# Tuning a nanobody against a ribonuclease P protein

The surface this nanobody covers is mostly helical, with exposed hydrophobic side chains bordered by charged and polar ones. It belongs to the protein component of ribonuclease P from Spirochaetaceae.

Target: MRKNLTKAEILRSKPEISIVFSSKVVYRTQGLHLRIVENDLGWSRVLFTTPRMFRGAVARNRARRHVREVYRLIKGQLRGHYDMAFVLYPGLYEFSDRFLQVETLLRRAEAIPQS

Starting nanobody: QVQLQESGGGLVMTGGSLRLSCAVSGRTGDIYLMAWFRQAPGKEREFVSGMPWSGTGIYSADSVKDRFTISRDKTKNTVYLQMNSLKPEDTAVYYCAAMIRYYDSESGLLRGEFYWGQGTQVTVSS

This is the structural model for those sequences.
């Protein structure tokens, strides 16, 4: 049995999304970009999105599923409370690749402990 | 290549405990992460718990984080999954997995790949 992110954990409102995308710092790795800002809510929120050039609904849905699942595994290690936007780029990425992408960016943002 | 052999599965009552073992052999030098996955009938294989081969930290699915503990015996190259407070929904084939990182020189990309054991059945009865 697996549980989805709660509605409170989803970054949904246009003004709050805009704040996250206004950040001048973008963490980038192959296939994934992250914008991240601290919030004062007492919990973290996340958005998973794809750029226009990412064609194919099936491929986009698979990428979002993988990155969302990886985030759920790693979120317990978050050092603070953040609003996060993950932008998923296309590629032949399996679950293991998405794991490395998310972990790398969260470490570089200092949002999870260093390994 | 890395080789993985699971053991320790079986039938157990709700509330019971099991310890799974994974013997790791072959080419182990490139292992980045050891993990346990599971696959219940009619469901996709899902990540259960994992730990880096080097360093510290534990990754756990929310459904098992207070009940399952991954650990490793470096002297025997063996990874364990201690499963406590088992529930019927934990019934699945459990797989040991090793993630290898490699640099794909053709594309210039850092990639990850899981290598899998054969799986061991865990059945939790009510």
């Amino acid at each position: 049995m697996r549980k989805n992110l709660t509605k409170a954990e989803i970054l949904r409102s246009k003004p709050e999304i805009s704040i996250v995308f206004s950040s001048k710092v973008v963490y980038r790795t192959q296939g994934l970009h992250l914008r991240i800002v601290e919030n004062d809510l007492g919990w973290s929120r996340v958005l998973f999105t794809t750029p226009r050039m990412f064609r194919g609904a099936v491929a986009r849905n698979r990428a979002r599923r993988h990155v969302r699942e990886v985030y759920r595994l790693i979120k317990g290690q978050l050092r603070g409370h953040y609003d996060m936007a993950f932008v998923l780029y296309p590629g032949l990425y399996e679950f293991s690749d998405r794991f490395l992408q998310v972990e790398t960016l969260l470490r570089r943002a200092e949002a999870i402990p260093q390994s | 290549q890395v080789q993985l052999q699971e053991s320790g599965g079986g039938l157990v009552m709700t509330g019971g405990s099991l310890r799974l073992s994974c013997a790791v052999s072959g080419r182990t030098g490139d292992i980045y992460l050891m993990a346990w996955f599971r696959q219940a009938p009619g469901k996709e294989r899902e990540f259960v718990s994992g730990m880096p081969w080097s360093g510290t930290g534990i990754y756990s699915a929310d459904s098992v984080k207070d009940r399952f503990t991954i650990s490793r015996d470096k002297t025997k190259n063996t990874v364990y999954l201690q499963m406590n407070s088992l529930k019927p929904e934990d019934t699945a084939v459990y797989y040991c997995a090793a993630m290898i990182r490699y640099y794909d020189s053709e594309s210039g990309l850092l990639r990850g790949e899981f290598y899998w054991g054969q799986g061991t059945q865990v059945t939790v009865s009510s």

All structures and outcomes here are model predictions, untested by experiment. Numbering runs sequentially along each chain rather than following an antibody scheme. Each trial mutates the reference, meaning the best design so far, initially the starting nanobody.

## Trial 1: Y59R

Y59 in CDR2 rests against target I74, Q77 and F99 and hydrogen-bonds to E103. Does Y59R compromise predicted binding?

Result: Yes, severely.

The model finds no convincing complex. Arginine probably cannot replace an aromatic ring on this partly hydrophobic patch.

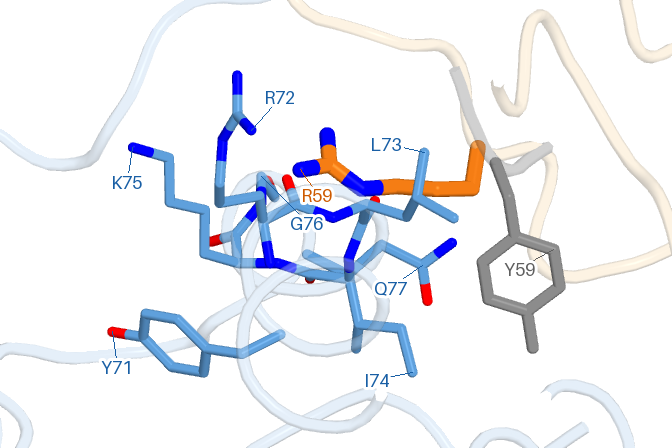
Y59R, overlaid on the earlier pose near target L73, I74 and Q77, with the old side chain gray, the new one orange and target residues blue. These views use one predicted model apiece and draw its polar contacts as dashes; the text counts only contacts that most of the models share.

## Trial 2: P52F/L110I

Neither P52 in CDR2 nor L110 in CDR3 touches the target consistently. Does P52F/L110I improve predicted affinity?

Result: No, it drops.

The nanobody docks differently, with F52 against target L73, I74 and Q77, and I110 against R107 and Q114. New contacts need not help when they come with a rearranged interface.

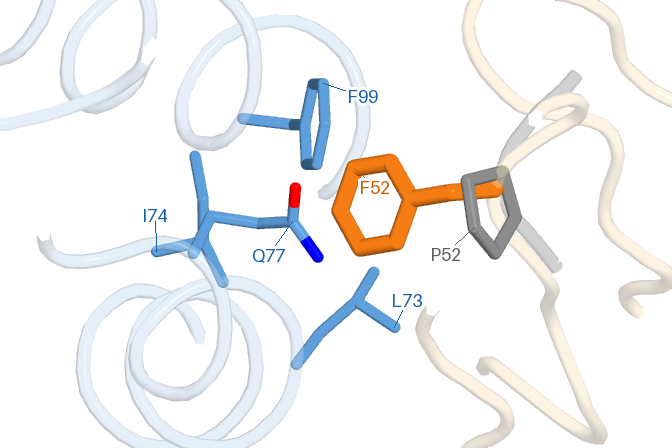
P52F beside target L73, I74, Q77 and F99, with the old binder overlaid on the new pose.

## Trial 3: L109D

L109 in CDR3 leans on target Q30. Which direction does predicted binding move with L109D?

Result: Upward, and this becomes the reference.

D109 keeps the Q30 contact and adds a hydrogen bond to target Y93, while binder D62 meets target K3. This polar edge seems to suit a hydrogen-bond acceptor better than leucine.

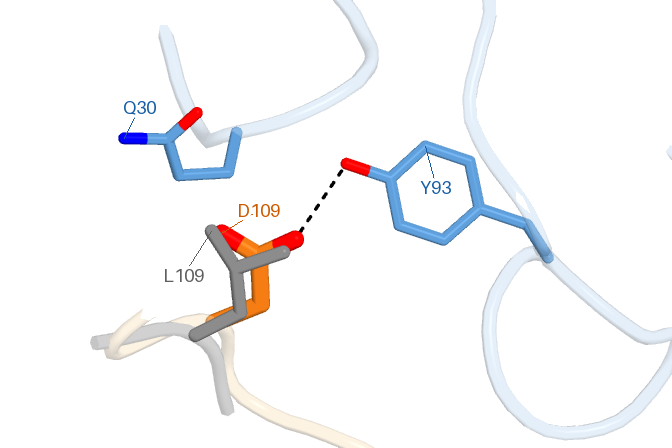
L109D with target Q30 and Y93.

## Trial 4: S54D/E113I

S54 in CDR2 grazes target S115, and E113 in CDR3 grazes S96. Does S54D/E113I hurt or help predicted binding?

Result: It helps, and both mutations join the reference.

D54 has no lasting contact and I113 still only brushes S96. Binder R111 trades packing against target D97 for Y93, and D62 leaves K3. These contacts do not clearly explain the gain or assign credit.

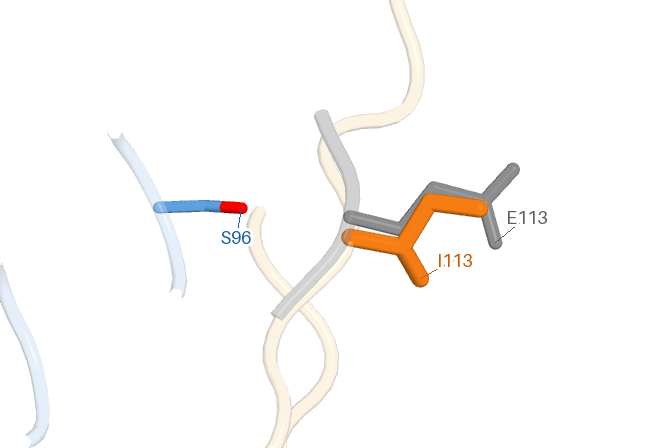
E113I next to target S96.

## Trial 5: I58T/F114V

The backbone of I58 in CDR2 hydrogen-bonds to target Q77, while F114 in CDR3 lies against S96. Does I58T/F114V compromise predicted binding?

Result: Yes, it weakens.

The pose shifts, leaving T58 skimming target L73 and V114 skimming S96. Binder Y32 loses its bonds to E103 and R107 and turns toward S96 and F99. Two smaller side chains may let the nanobody slide.

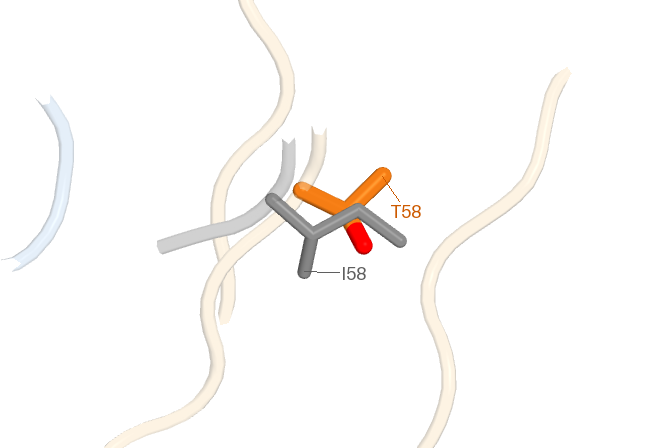
I58T, with the old binder overlaid on the new pose and no target residue near enough to draw.

## Trial 6: G108T/G112H

In CDR3, G108 has no regular partner, while the backbone of G112 hydrogen-bonds to target S96 and D97. Does G108T/G112H improve predicted affinity?

Result: No, it falls sharply.

No reliable pose emerges. A side chain at 112 may obstruct the backbone's close approach, although G108T could also contribute.

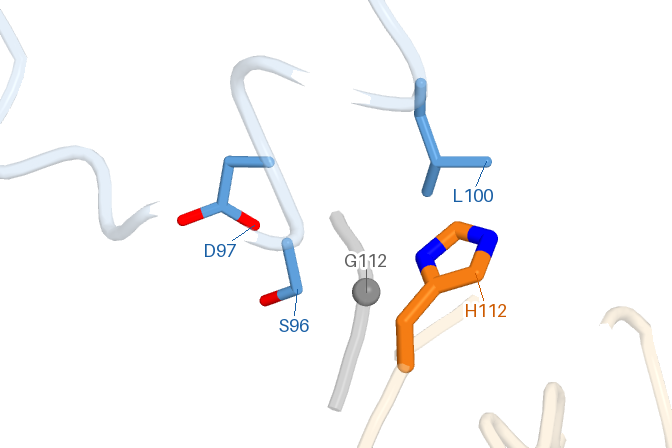
G112H, overlaid on the earlier pose near target S96, D97 and L100.

## Trial 7: Y32L/I113V

Y32 in CDR1 contacts target L100 and hydrogen-bonds to E103 and R107; binder I113 brushes S96. Which way does predicted binding move with Y32L/I113V?

Result: Steeply downward.

The model cannot place the nanobody with confidence. Leucine cannot make tyrosine's side-chain hydrogen bonds, so it is the likelier cause, though it is not tested alone.

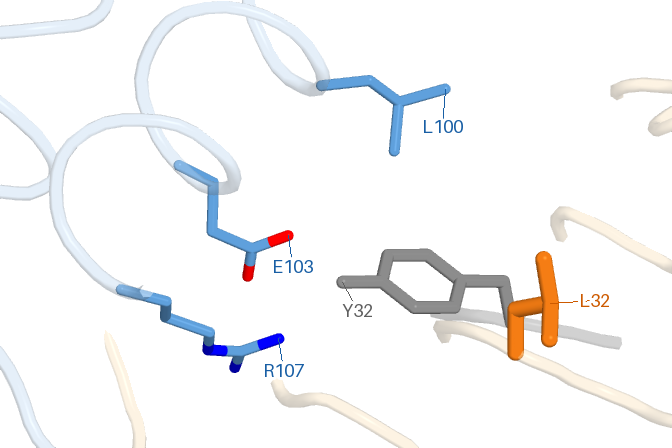
Y32L, overlaid on the earlier pose near target L100, E103 and R107.

## Trial 8: I58P/G112N

Both binder residues bond through their backbones, I58 to target Q77 and G112 to S96 and D97. Does I58P/G112N hurt or help predicted binding?

Result: It hurts badly.

The docking becomes uncertain. Proline lacks an amide hydrogen and asparagine adds bulk, so either could disrupt a backbone contact.

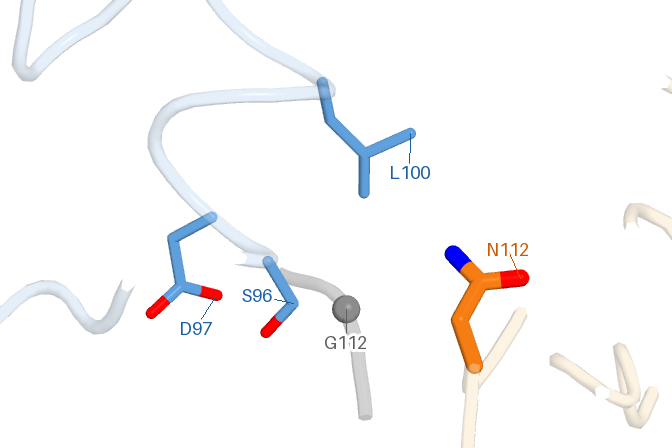
G112N, overlaid on the earlier pose near target S96, D97 and L100.

## Trial 9: Y59R

In the current reference, Y59 lies against target I74, Q77 and F99 and hydrogen-bonds to both E103 and R107. Does Y59R compromise predicted binding in this background?

Result: Yes, heavily.

R59 forms a salt bridge with E103 but sits near the positive R107 and gives up the ring's packing. One ion pair apparently cannot repay those costs.

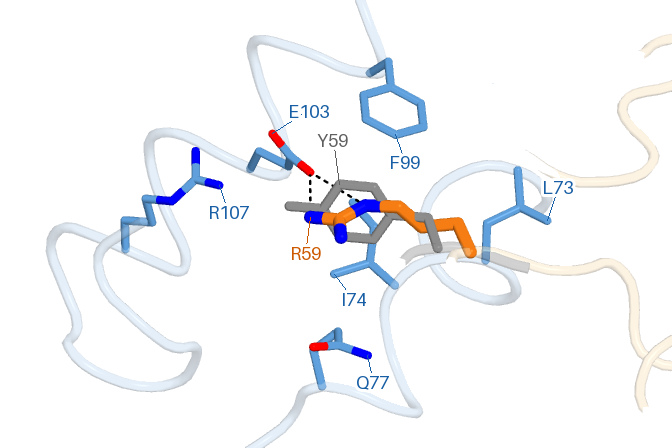
Y59R among target L73, I74, Q77, F99, E103 and R107.

## Trial 10: Y32M/I113H

Binder Y32 engages target L100, E103 and R107, and I113 lightly touches S96. Does Y32M/I113H improve predicted affinity?

Result: No, it drops a long way.

In a different pose, M32 meets target S115 and H113 grazes L100. Like leucine, methionine offers E103 no side-chain donor, which may matter, but position 113 changes too.

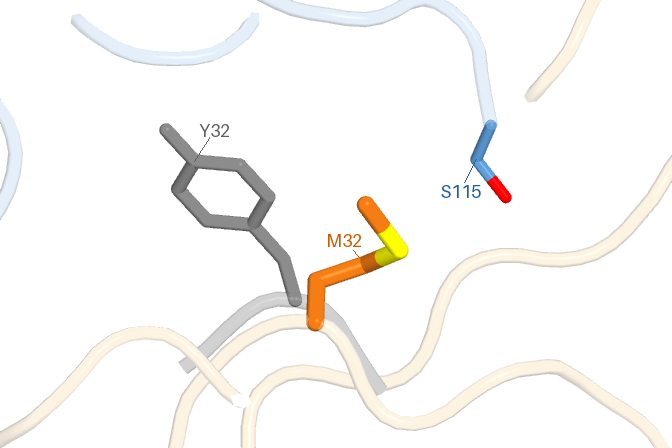
Y32M near target S115, with the old binder overlaid on the new pose.

## Trial 11: R111E

R111 in CDR3 forms a salt bridge with target D97, lies against Y93 and hydrogen-bonds to the backbone of G91 and L92. Which direction does predicted binding move with R111E?

Result: Far downward.

No credible complex forms. Glutamate probably repels D97, and it cannot donate hydrogen bonds to backbone carbonyls.

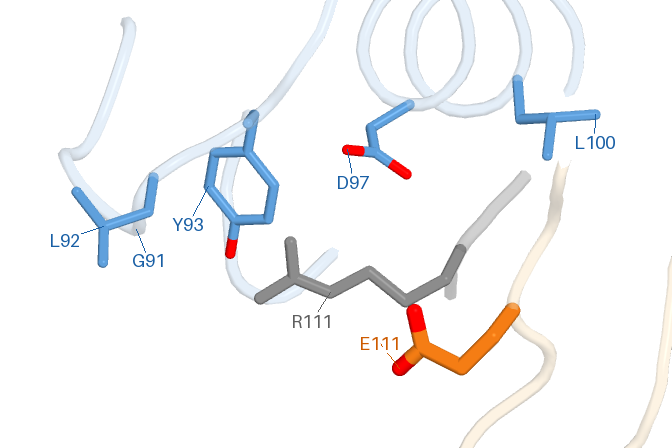
R111E, overlaid on the earlier pose near target G91, L92, Y93, D97 and L100.

## Trial 12: Y59S/R101Q

Binder Y59 spans target I74, Q77, F99, E103 and R107, while R101 in CDR3 rests on L100. Does Y59S/R101Q hurt or help predicted binding?

Result: It hurts greatly.

The model settles on no dependable pose. Serine keeps a hydroxyl but probably lacks the reach and surface of tyrosine; the share of R101Q is unknown.

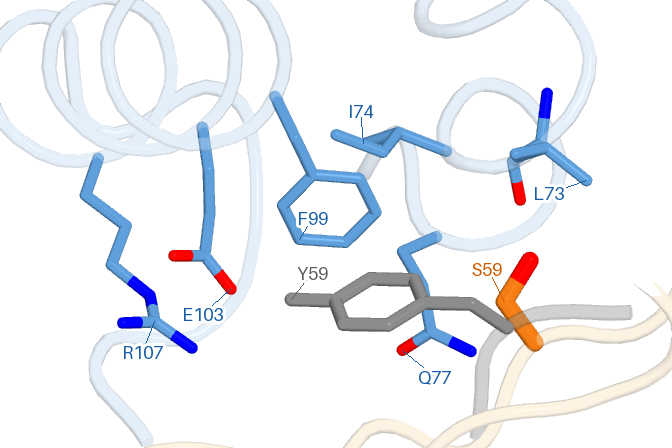
Y59S, overlaid on the earlier pose near target I74, F99, E103 and R107.

## Trial 13: Y59H/G112Y

Binder Y59 links the target's I74 region to E103 and R107, and G112 bonds to S96 and D97. Does Y59H/G112Y compromise predicted binding?

Result: Yes, drastically.

The nanobody repositions, with H59 against target E69, R72 and L73, and Y112 against L100, bonding to E103 and R107. Altering both anchors together may make the original fit untenable.

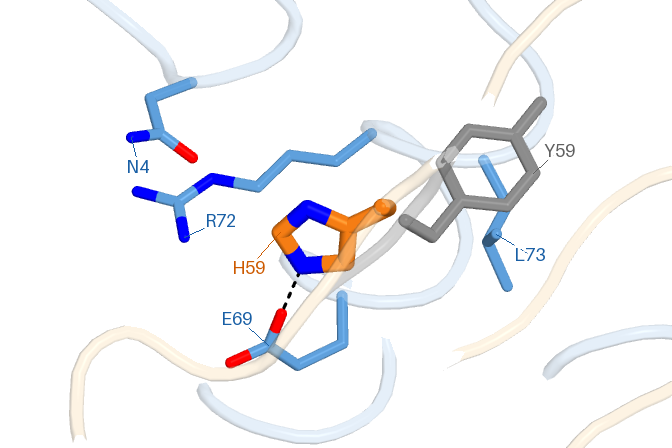
Y59H near target E69, R72 and L73, with the old binder overlaid on the new pose.

## Trial 14: Y32H/L110P

Binder Y32 touches target L100 and bonds to E103 and R107; L110 now also touches L100. Does Y32H/L110P improve predicted affinity?

Result: Yes, it improves, and this becomes the reference.

H32 keeps L100 and the E103 bond, though not R107, and P110 stays on L100. Binder D109 leaves target Y93 for T29 and the backbone of Q30, while S107 also reaches Q30. Histidine preserves a hydrogen-bonding ring and proline may stiffen CDR3, but their contributions cannot be separated.

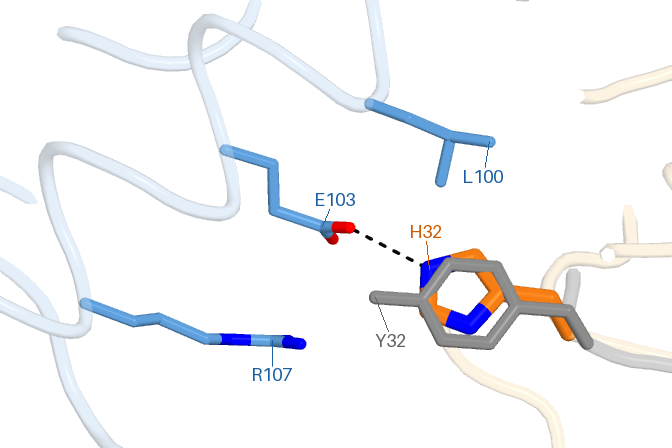
Y32H with target L100, E103 and R107.

## Trial 15: F114S

Binder F114 lies against target S96. Which way does predicted binding move with F114S?

Result: Sharply downward.

The nanobody has no well-defined placement. Together with the earlier valine variant, this suggests that the ring's bulk supports the contact or the shape of CDR3.

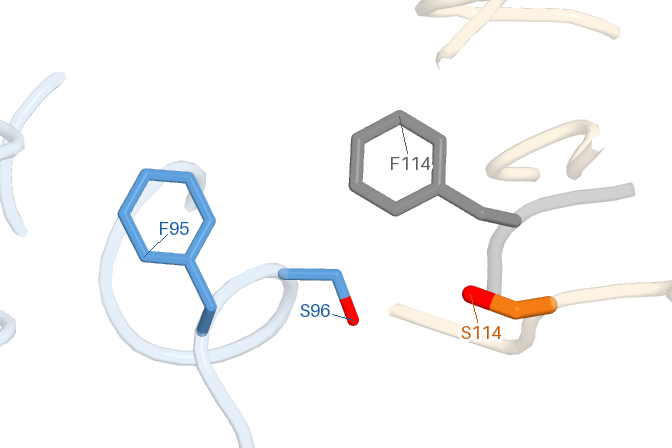
F114S, overlaid on the earlier pose near target F95 and S96.

## Trial 16: I58T/S107P

The backbone of binder I58 bonds to target Q77, and S107 in CDR3 touches Q30. Does I58T/S107P hurt or help predicted binding?

Result: It hurts.

T58 retains its bond, but P107 leaves the target, D109 loses T29 and Q30, and P110 loses L100. Proline may distort CDR3 here, although I58T appears in two losing pairs and cannot be cleared.

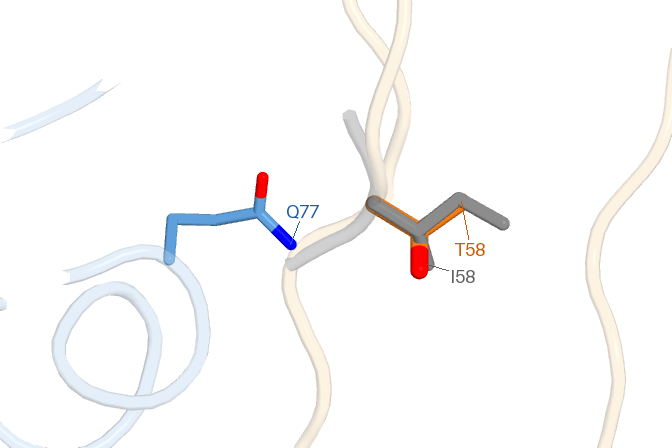
I58T beside target Q77.

## Trial 17: T56S/E106D

T56 in CDR2 skims target P113 and Q114, while E106 in CDR3 has no consistent partner. Does T56S/E106D compromise predicted binding?

Result: No, it stays about level, and the reference stands.

S56 hydrogen-bonds to target R107, binder D54 forms a salt bridge with it, and D106 remains free. Exposed polar contacts may gain little over bonding with water.

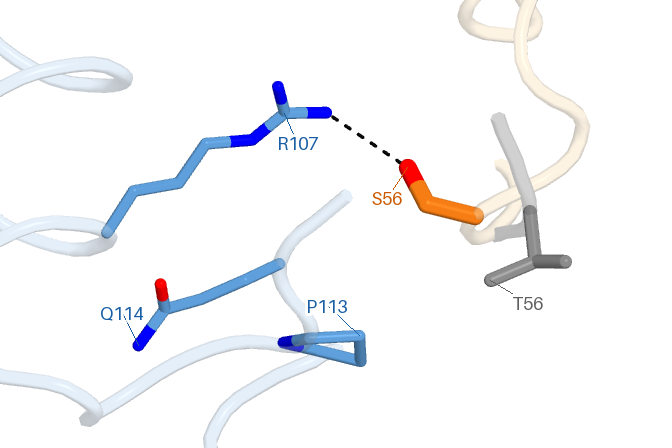
T56S with target R107, P113 and Q114.

## Trial 18: H32R

Binder H32 rests on target L100 and hydrogen-bonds to E103. Does H32R improve predicted affinity?

Result: No, it falls steeply.

R32 holds no stable contact, and CDR3 loses contacts with target T29, Q30 and F99. Despite its attraction to E103, arginine may be too long and flexible, or repelled by R107.

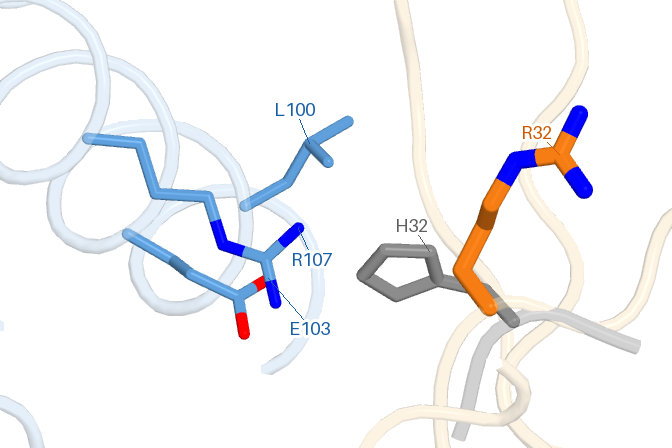
H32R near target L100, E103 and R107.

## What this target wants

The best design comes from trial 14 and carries Y32H/S54D/L109D/L110P/E113I. It is predicted to bind far better than the starting nanobody, with a confidently modelled interface.

Final nanobody: QVQLQESGGGLVMTGGSLRLSCAVSGRTGDIHLMAWFRQAPGKEREFVSGMPWDGTGIYSADSVKDRFTISRDKTKNTVYLQMNSLKPEDTAVYYCAAMIRYYDSESGDPRGIFYWGQGTQVTVSS

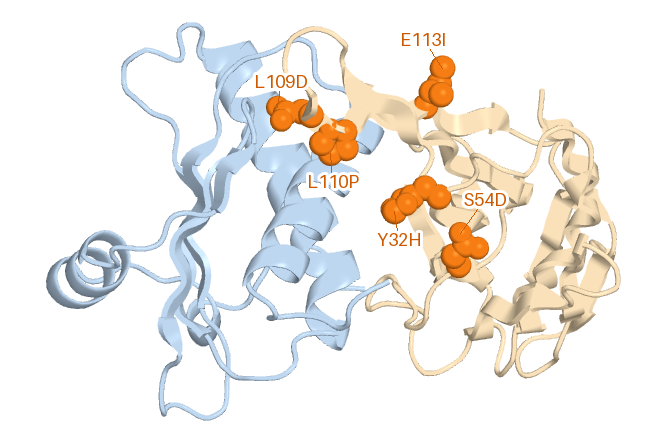
The final complex, with the target pale blue, the binder pale orange and side chains changed from the start as orange spheres.

The predictions favor covering the target's hydrophobic L73, I74, F99 and L100 while satisfying the charges beside them. Binder Y59 does both, with its ring on the patch and hydrogen bonds to E103 and R107. Position 32 appears to need a ring that can bond to E103, either histidine or tyrosine. Binder L33, F47, M99, R101 and P110 complete the cover.

In CDR3, the predictions favor arginine at 111 for target D97, glycine at 112 for a close backbone approach, and phenylalanine at 114 against S96. At 109, aspartate suits the polar edge around target Q30 better than leucine.

They disfavor arginine at binder 32 or 59, charge reversal at 111 and a small side chain at 114. On evidence from paired mutations only, they also argue against aliphatic residues at 32, replacing I58 and adding any side chain at 112. Extra contacts are no guarantee of a gain, especially when they come with a changed pose.